A tryptophan, the only one in the target's sequence, sits on a helix at one edge of this site on RuvC, the bacterial endonuclease that resolves Holliday junctions. From there the site runs across helices and loops to an exposed strand. The structures and outcomes described here all came from computer models, and experiments might tell a different story.

The target sequence: MQVLGIDPGTATMGFGVVAVAGTTLVPVTYGVIRTPASQPPALRLASIYRDLQELLGRYRPQAMAVERLFLQKNRSSALHVGQARGVALLAAAQAGLPVYEYAPHEVKQAVVGYGRASKAQVQRMVQALLGLARPPVPDDAADALAVAVCCLHAQTSAWAGAAAGPAAGGDEPAATRPARGGTVR

The starting design, a 68-residue minibinder: MIIVFDEEVVTLEEFLARTGDPAYRREVRKMKRIMSLRIQIHQLAQAGEANSPETQALKAELLRVLRE

The predicted pose of the binder on its target:
């Protein structure tokens, strides 16, 4: 089972493919998609779409995972994140991939074991869980790996036949399903 | 433009040998054990063994580790 994690952005979009190998998680690939600031915005989005199609064709994941968007108004970067995120969702839909969304606290809970972890703690644990000899950089790629790990954690905790994404404080092995926000089909 | 980063993968023991923080080492071992247990339970469920004694033992161990 392979999951493609995405950290959306127009200048830089993080990606990470994580797989189950035996009884462990392994990094298949990770990196970034970059677009030049000199390109018109529509062409930047088109370039991201084409690069996502290439990643999907090359690695053939079973799902895409993204962090749920909780943006404050009055931030210009919020618009660009939303646009890039929409392109990623479109690419997954056209490839027939389910998309799973996770709140920031769900990613932290899955990776570190508690929902209030710092970003640095999450990134450090992603490195450890995947056995990466060096910290994954840049932050965009590390964050994409984190949401992929979260998704695999959620999908493997579905052994009770129900769970998609853990609720806060609840990586329960039982059949209890947390709130519906972790699955998109 | 896609930029891929290649990075060497090391064993858990190789990774932990590079850290001096005992609390961090314990956290890493715990989280890797939790993930490994979840994967094993999932694989048994996919093989039709969701209710087997082996699966129940792994679930009990997972609950124990989660409470640590």
């Amino acid at each position: 089972m392979q999951v493609l994690g995405i950290d959306p952005g127009t200048a830089t979009m993080g990606f990470g493919v994580v797989a189950v190998a035996g009884t462990t998680l392994v990094p298949v690939t990770y990196g970034v998609i970059r677009t030049p600031a000199s390109q018109p915005p529509a062409l930047r989005l088109a370039s991201i779409y084409r690069d996502l199609q290439e990643l999907l064709g090359r690695y053939r994941p079973q799902a895409m995972a993204v962090e749920r968007l909780f943006l404050q108004k009055n931030r210009s970067s919020a618009l660009h994140v939303g646009q890039a995120r929409g392109v990623a969702l479109l690419a997954a839909a056209q490839a027939g991939l389910p998309v799973y969304e996770y709140a920031p606290h769900e990613v932290k809970q899955a990776v570190v074991g508690y929902g209030r972890a710092s970003k640095a703690q999450v990134q450090r644990m992603v490195q450890a869980l995947l056995g990466l000899a060096r910290p994954p950089v840049p932050d965009d790629a590390a964050d994409a790996l984190a949401v992929a790990v979260c998704c695999l954690h959620a999908q493997t905790s579905a052994w009770a036949g129900a769970a998609a994404g853990p609720a806060a404080g609840g990586d329960e092995p039982a059949a209890t399903r947390p709130a519906r926000g972790g699955t998109v089909r | 433009m896609i930029i891929v980063f290649d990075e060497e993968v090391v064993t858990l023991e190789e990774f932990l040998a590079r850290t001096g923080d005992p609390a961090y080492r314990r956290e890493v071992r715990k989280m890797k054990r939790i993930m490994s247990l979840r994967i094993q339970i999932h694989q048994l469920a996919q093989a039709g063994e969701a209710n087997s004694p082996e699966t129940q033992a792994l679930k009990a161990e997972l609950l124990r580790v989660l409470r640590e």

The binder laid its first strand and the following loop along the target's Y30 to R34 and G131 to R134. Its second helix crossed the target's M125, L129, L25 and H153 toward that tryptophan, W159. Each mutant was compared with the template, the best design up to that point.

The F5L mutant was predicted to bind about as well as the template. In the binder's loop, F5 had formed a backbone hydrogen bond with the target's Y30 and lain against Y30, G31, V32, V137 and P138. Leucine kept the backbone pairing but no longer reached V137 or P138, while the binder's D6 picked up hydrogen bonds to the target's T29 and Y30. These gains may have offset the shorter reach.

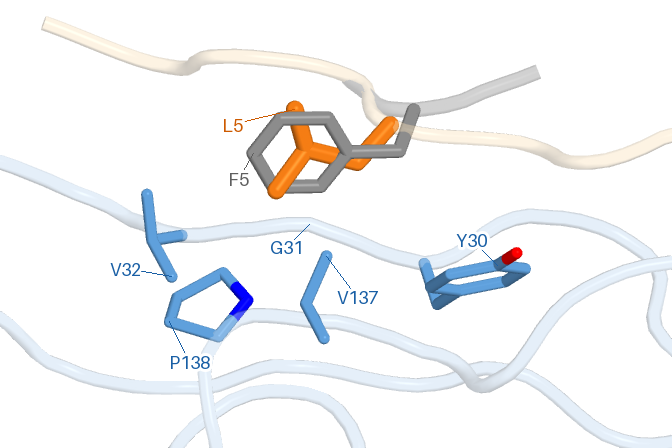
F5L beside the target's Y30, V32, V137 and P138, with the old side chain gray, the new one orange and target residues blue. Dashes in these pictures mark polar contacts in a single prediction; some don't hold up in repeat predictions, and the text doesn't count them.

V28A left predicted binding essentially unchanged. On the binder's second helix, valine had rested against the target's M125 and A128, whereas alanine touched only M125. Contacts also shifted at the binder's N-terminus, but the template stayed.

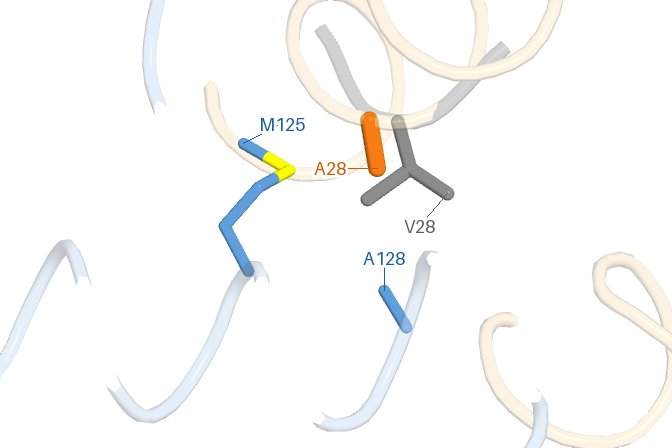
V28A with the target's M125 and A128.

Combining V28F with L62N was predicted to impair binding severely. The model could not place this mutant on the target with confidence, so there were no new contacts to read. Phenylalanine may have crowded the target's M125 and A128. Alternatively, a polar asparagine may have unsettled the binder's third helix, where L62 had made no lasting target contact.

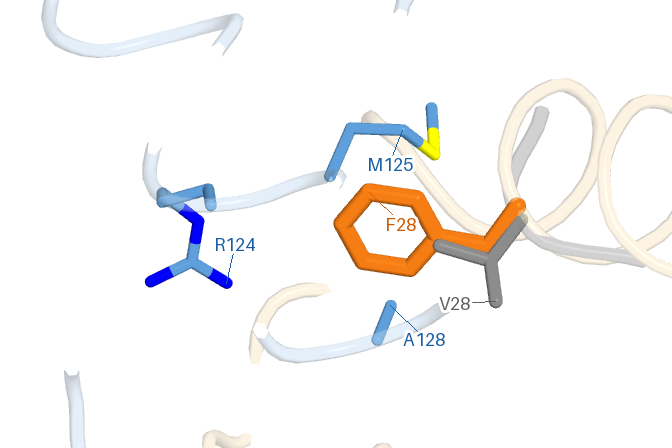
V28F near the target's R124, M125 and A128.

F15L made no real difference to predicted binding. Leucine, on the binder's first helix, covered the target's Q127 and A128 as phenylalanine had, suggesting that this patch did not need an aromatic ring.

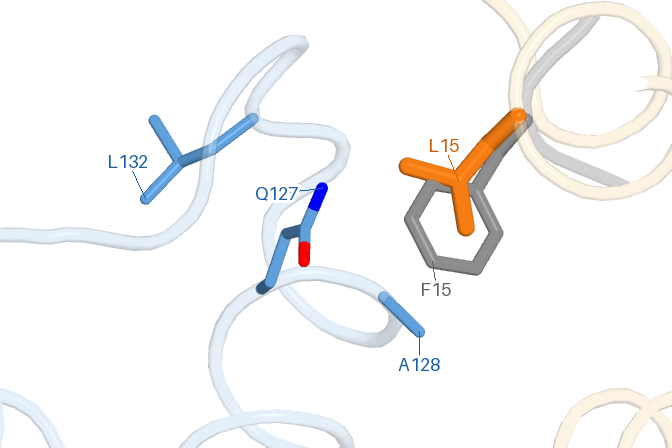
F15L with the target's Q127, A128 and L132.

The mutant carrying M1V and F15H was predicted to bind much like the template. The binder's first residue held the target's R34 and D51 through its backbone, which valine could do as well as methionine. Histidine at 15 still met the target's Q127 and A128, so a more polar side chain appeared acceptable there too.

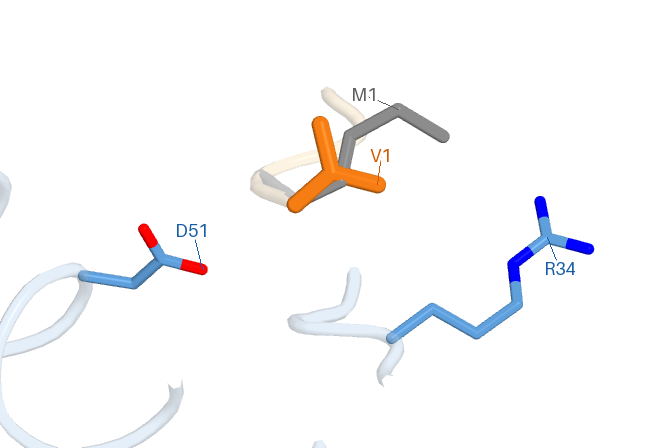
M1V beside the target's R34 and D51.

H42Q together with K59F was predicted to bind far worse. On the binder's second helix, glutamine retained histidine's contact with the target's T156 and added a hydrogen bond to its backbone. On the third helix, K59 had lain against the target's W159, but phenylalanine met A164 instead. The binder's M1 also lost its backbone pairing with the target's R34. Leaving the tryptophan may have been costly, although neither substitution was tested alone.

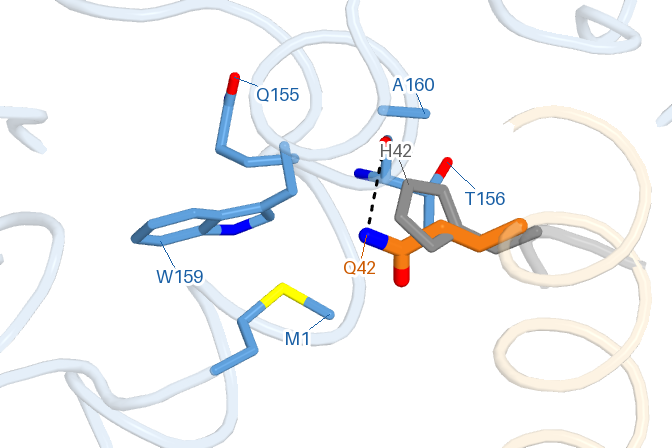
H42Q among the target's Q155, T156, W159 and A160.

With L63V, predicted binding stayed about level. Neither side chain at this position on the binder's third helix made sustained contact with the target, consistent with the lack of effect.

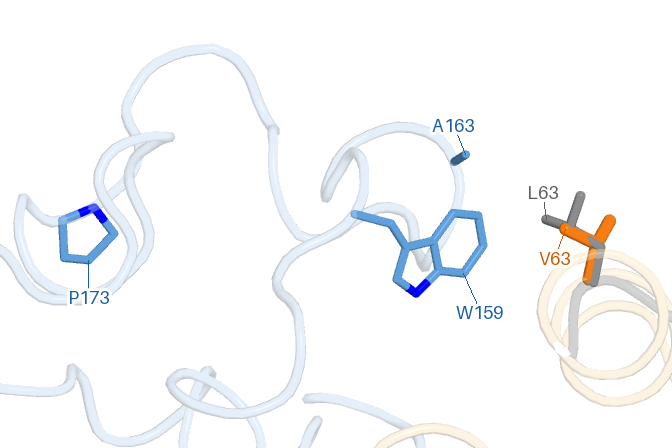
L63V with the target's W159, A163 and P173.

R38L was predicted to improve binding. Arginine, on the binder's second helix, had hydrogen bonded to the target's H153 and leaned against H153 and S157. Leucine gave up the bond but kept both packing contacts, and the binder's M35 gained contact with the target's T156. A compact, uncharged side chain probably suited this helix face better, since burying a flexible, charged arginine can cost more than a hydrogen bond repays. This mutant became the template.

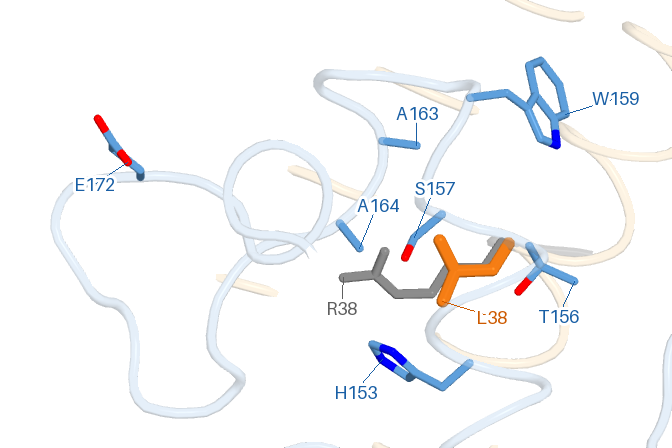
R38L with the target's H153, T156, S157 and W159.

F5W was predicted to neither improve nor impair binding. Tryptophan preserved the backbone bond to the target's Y30 but exchanged G31, V32, V137 and P138 for the target's P27, V28, T29 and L132. Taken with F5L, this suggested that the backbone pairing mattered more than the exact shape of the hydrophobic side chain.

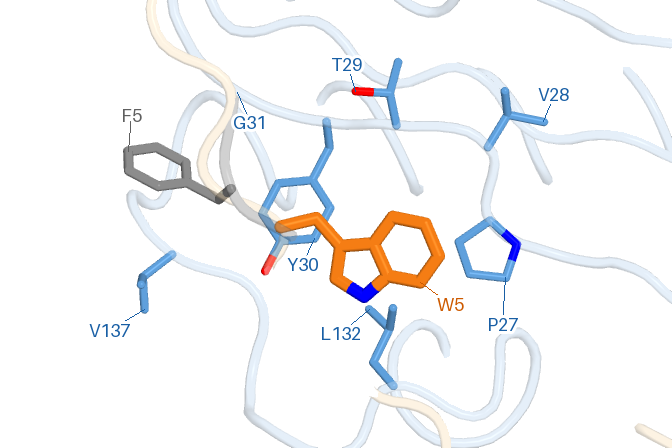
F5W among the target's P27, T29, Y30, L132 and V137.

Pairing Y24L with V28A gave a mutant predicted to bind much worse. The binder's Y24 had hydrogen bonded to the backbone of the target's R124, and leucine could only rest against that residue. A28 now scarcely reached the target's M125 and A128. Because V28A alone had been tolerated on the earlier template, the likely cause was losing the tyrosine, or shrinking both helix neighbors at once.

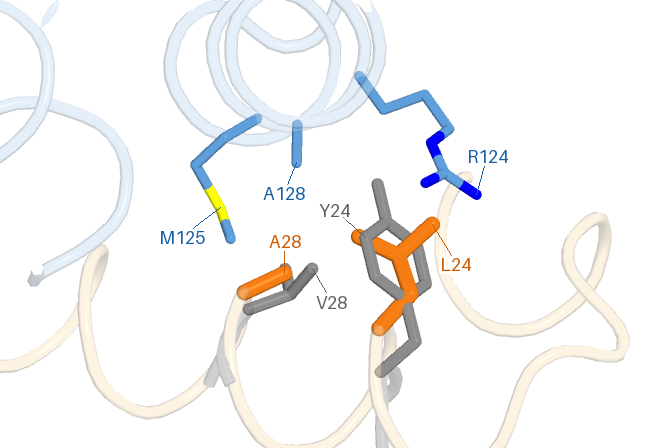
Y24L and V28A facing the target's R124, M125 and A128.

M31W with L38F was predicted to impair binding sharply. The binder's M31 had fitted against the target's V112, G113 and M125, but tryptophan left them for H153. Phenylalanine at 38 moved off H153 to lie on the target's T156, S157 and A160, and the binder's K32 lost its packing with the target's L129. The rings may have been too bulky for the helix to sit as before, though their separate effects were unknown.

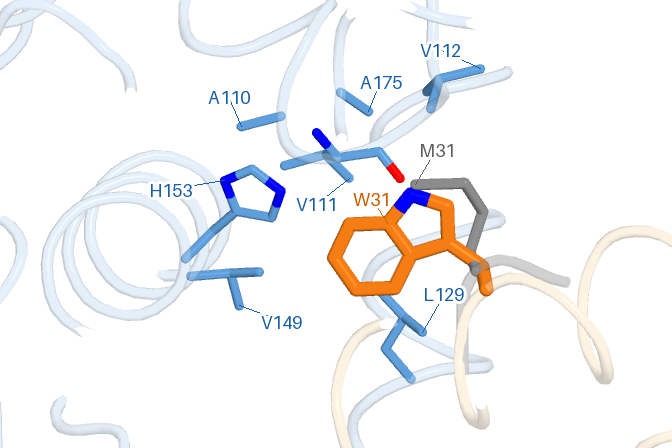
M31W with the target's V111, V112, L129 and H153.

The F5W and I39S mutant was predicted to bind far worse, and no reliable bound arrangement emerged for it. On the binder's second helix, I39 had nestled among the target's V20, T23, T24 and L25. F5W alone had been neutral on this template, which pointed to I39S: a small, polar serine would probably leave that largely nonpolar patch unfilled.

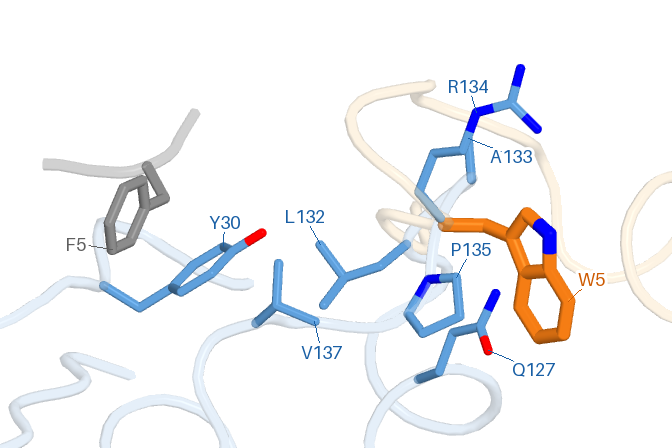
F5W, with the mutant laid onto the earlier design's pose, near the target's Y30, L132, R134 and V137.

E7Q combined with V10L was predicted to bind better. In the binder's loop, E7 had touched the target's Y30, L132 and R134 and bonded to the R134 backbone. Glutamine kept that bond and added hydrogen bonds to Y30 and the A133 backbone, plausibly because its amide can donate as well as accept. Leucine at 10, like valine, paired with the target's G131 backbone and lay on A133. The visible gains were at position 7, but the credit could not be divided. Both substitutions entered the template.

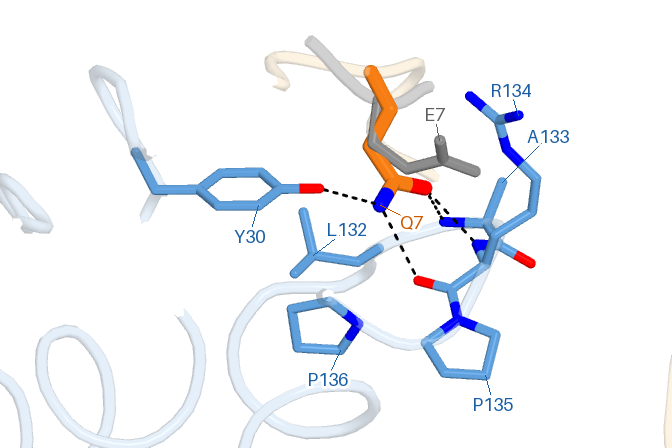
E7Q with the target's Y30, L132, A133 and R134.

N51G had little effect on predicted binding. This loop position in the binder made no steady target contact as either asparagine or glycine. The binder's L38 gained contact with the target's T156, without evident benefit.

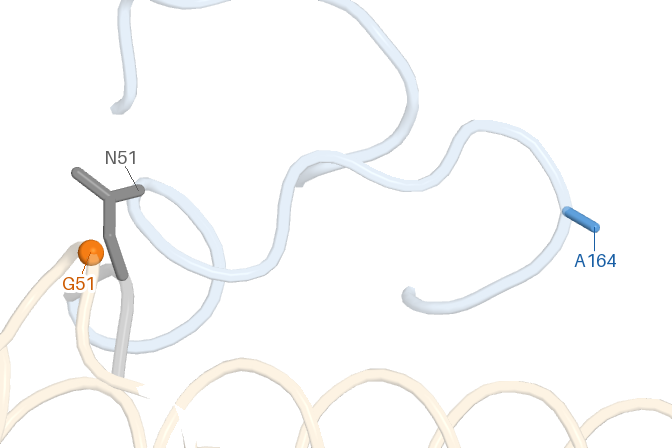
N51G and the target's A164.

Introducing E8N and L10A was predicted to make binding much worse. The binder's position 8 only grazed the target loop before and after. Alanine at 10 still touched the target's A133 but lost the backbone bond to G131, and the binder's Q7 lost its bonds to the target's Y30 and A133. A larger side chain at 10 may have held this loop in register, although E8N could also have contributed.

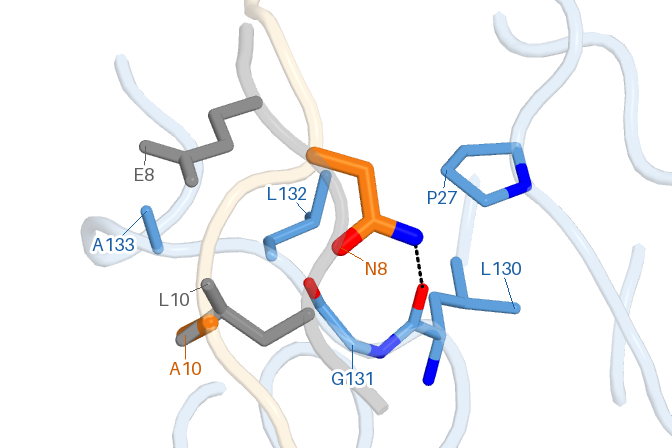
L10A and E8N along the target's G131, L132 and A133.

V28Y was predicted to impair binding heavily. Tyrosine reached the target's R124 in addition to M125 and A128, but the binder's neighboring E27 lost contact with M125. Touching more of the target did not help, perhaps because the ring propped the helices apart. Crowding would also fit the V28F double mutant and the tolerance of V28A alone.

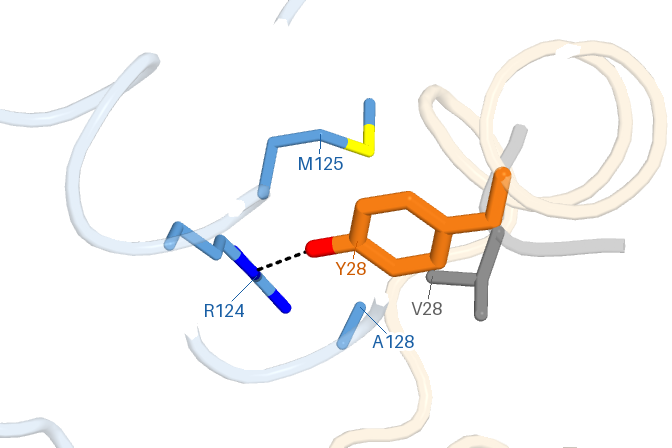
V28Y against the target's R124, M125 and A128.

The K32H mutant was predicted to bind on a par with the template. Histidine, on the binder's second helix, still lay against the target's L129, while its hydrogen bond went to the backbone of A128 instead of L129. This looked like an even trade, and lysine was retained.

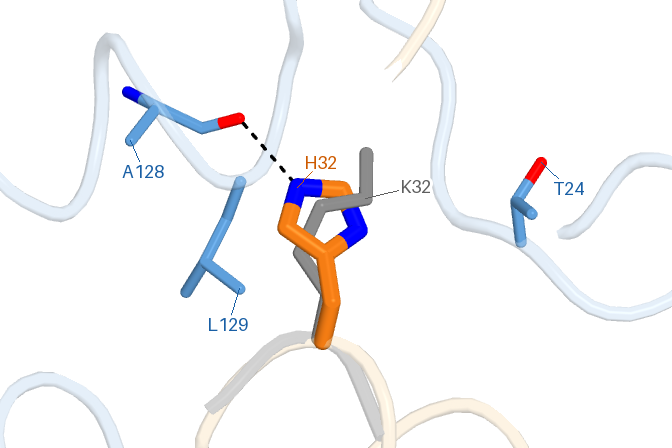
K32H with the target's T24, A128 and L129.

The best design overall carried R38L, E7Q and V10L. It was predicted to bind far better than the starting design, with a confidently modelled interface.

Its sequence: MIIVFDQEVLTLEEFLARTGDPAYRREVRKMKRIMSLLIQIHQLAQAGEANSPETQALKAELLRVLRE

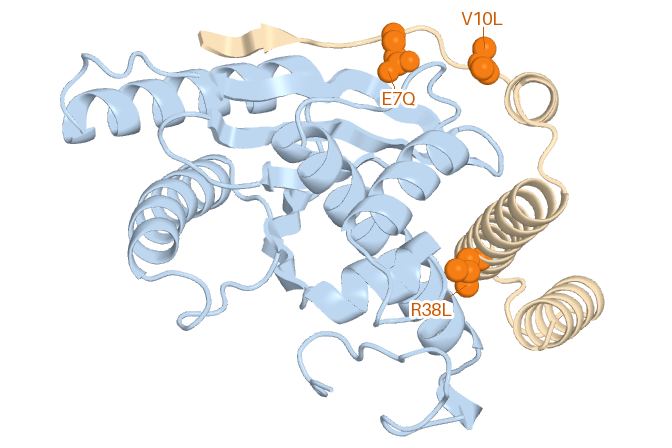
The final complex, with the target pale blue, the binder pale orange and the side chains that differ from the start as orange spheres.

For this target, the predictions favored a loop held by hydrogen bonds and a closely fitted helix. In the binder's loop, that meant backbone pairing from position 5 to the target's Y30 and from position 10 to G131. Glutamine at 7, bonding to the target's Y30, A133 and R134, was favored together with leucine at 10. Several hydrophobic side chains served at 5, and positions 1, 15, 32, 51 and 63 also tolerated the changes tried.

Along the binder's second helix, the predictions favored a small side chain at 28 against the target's M125 and A128, and leucine over arginine at 38 against H153 and S157. They also supported, less directly, keeping the binder's Y24 on the target's R124, M31 on V112 and M125, and I39 on V20, T23 and T24. The clearest thing to avoid was a large aromatic ring at 28. Evidence from paired substitutions also argued against bulky rings at 31 and 38, serine at 39, N8 with A10, and Q42 with F59 beside the target's W159.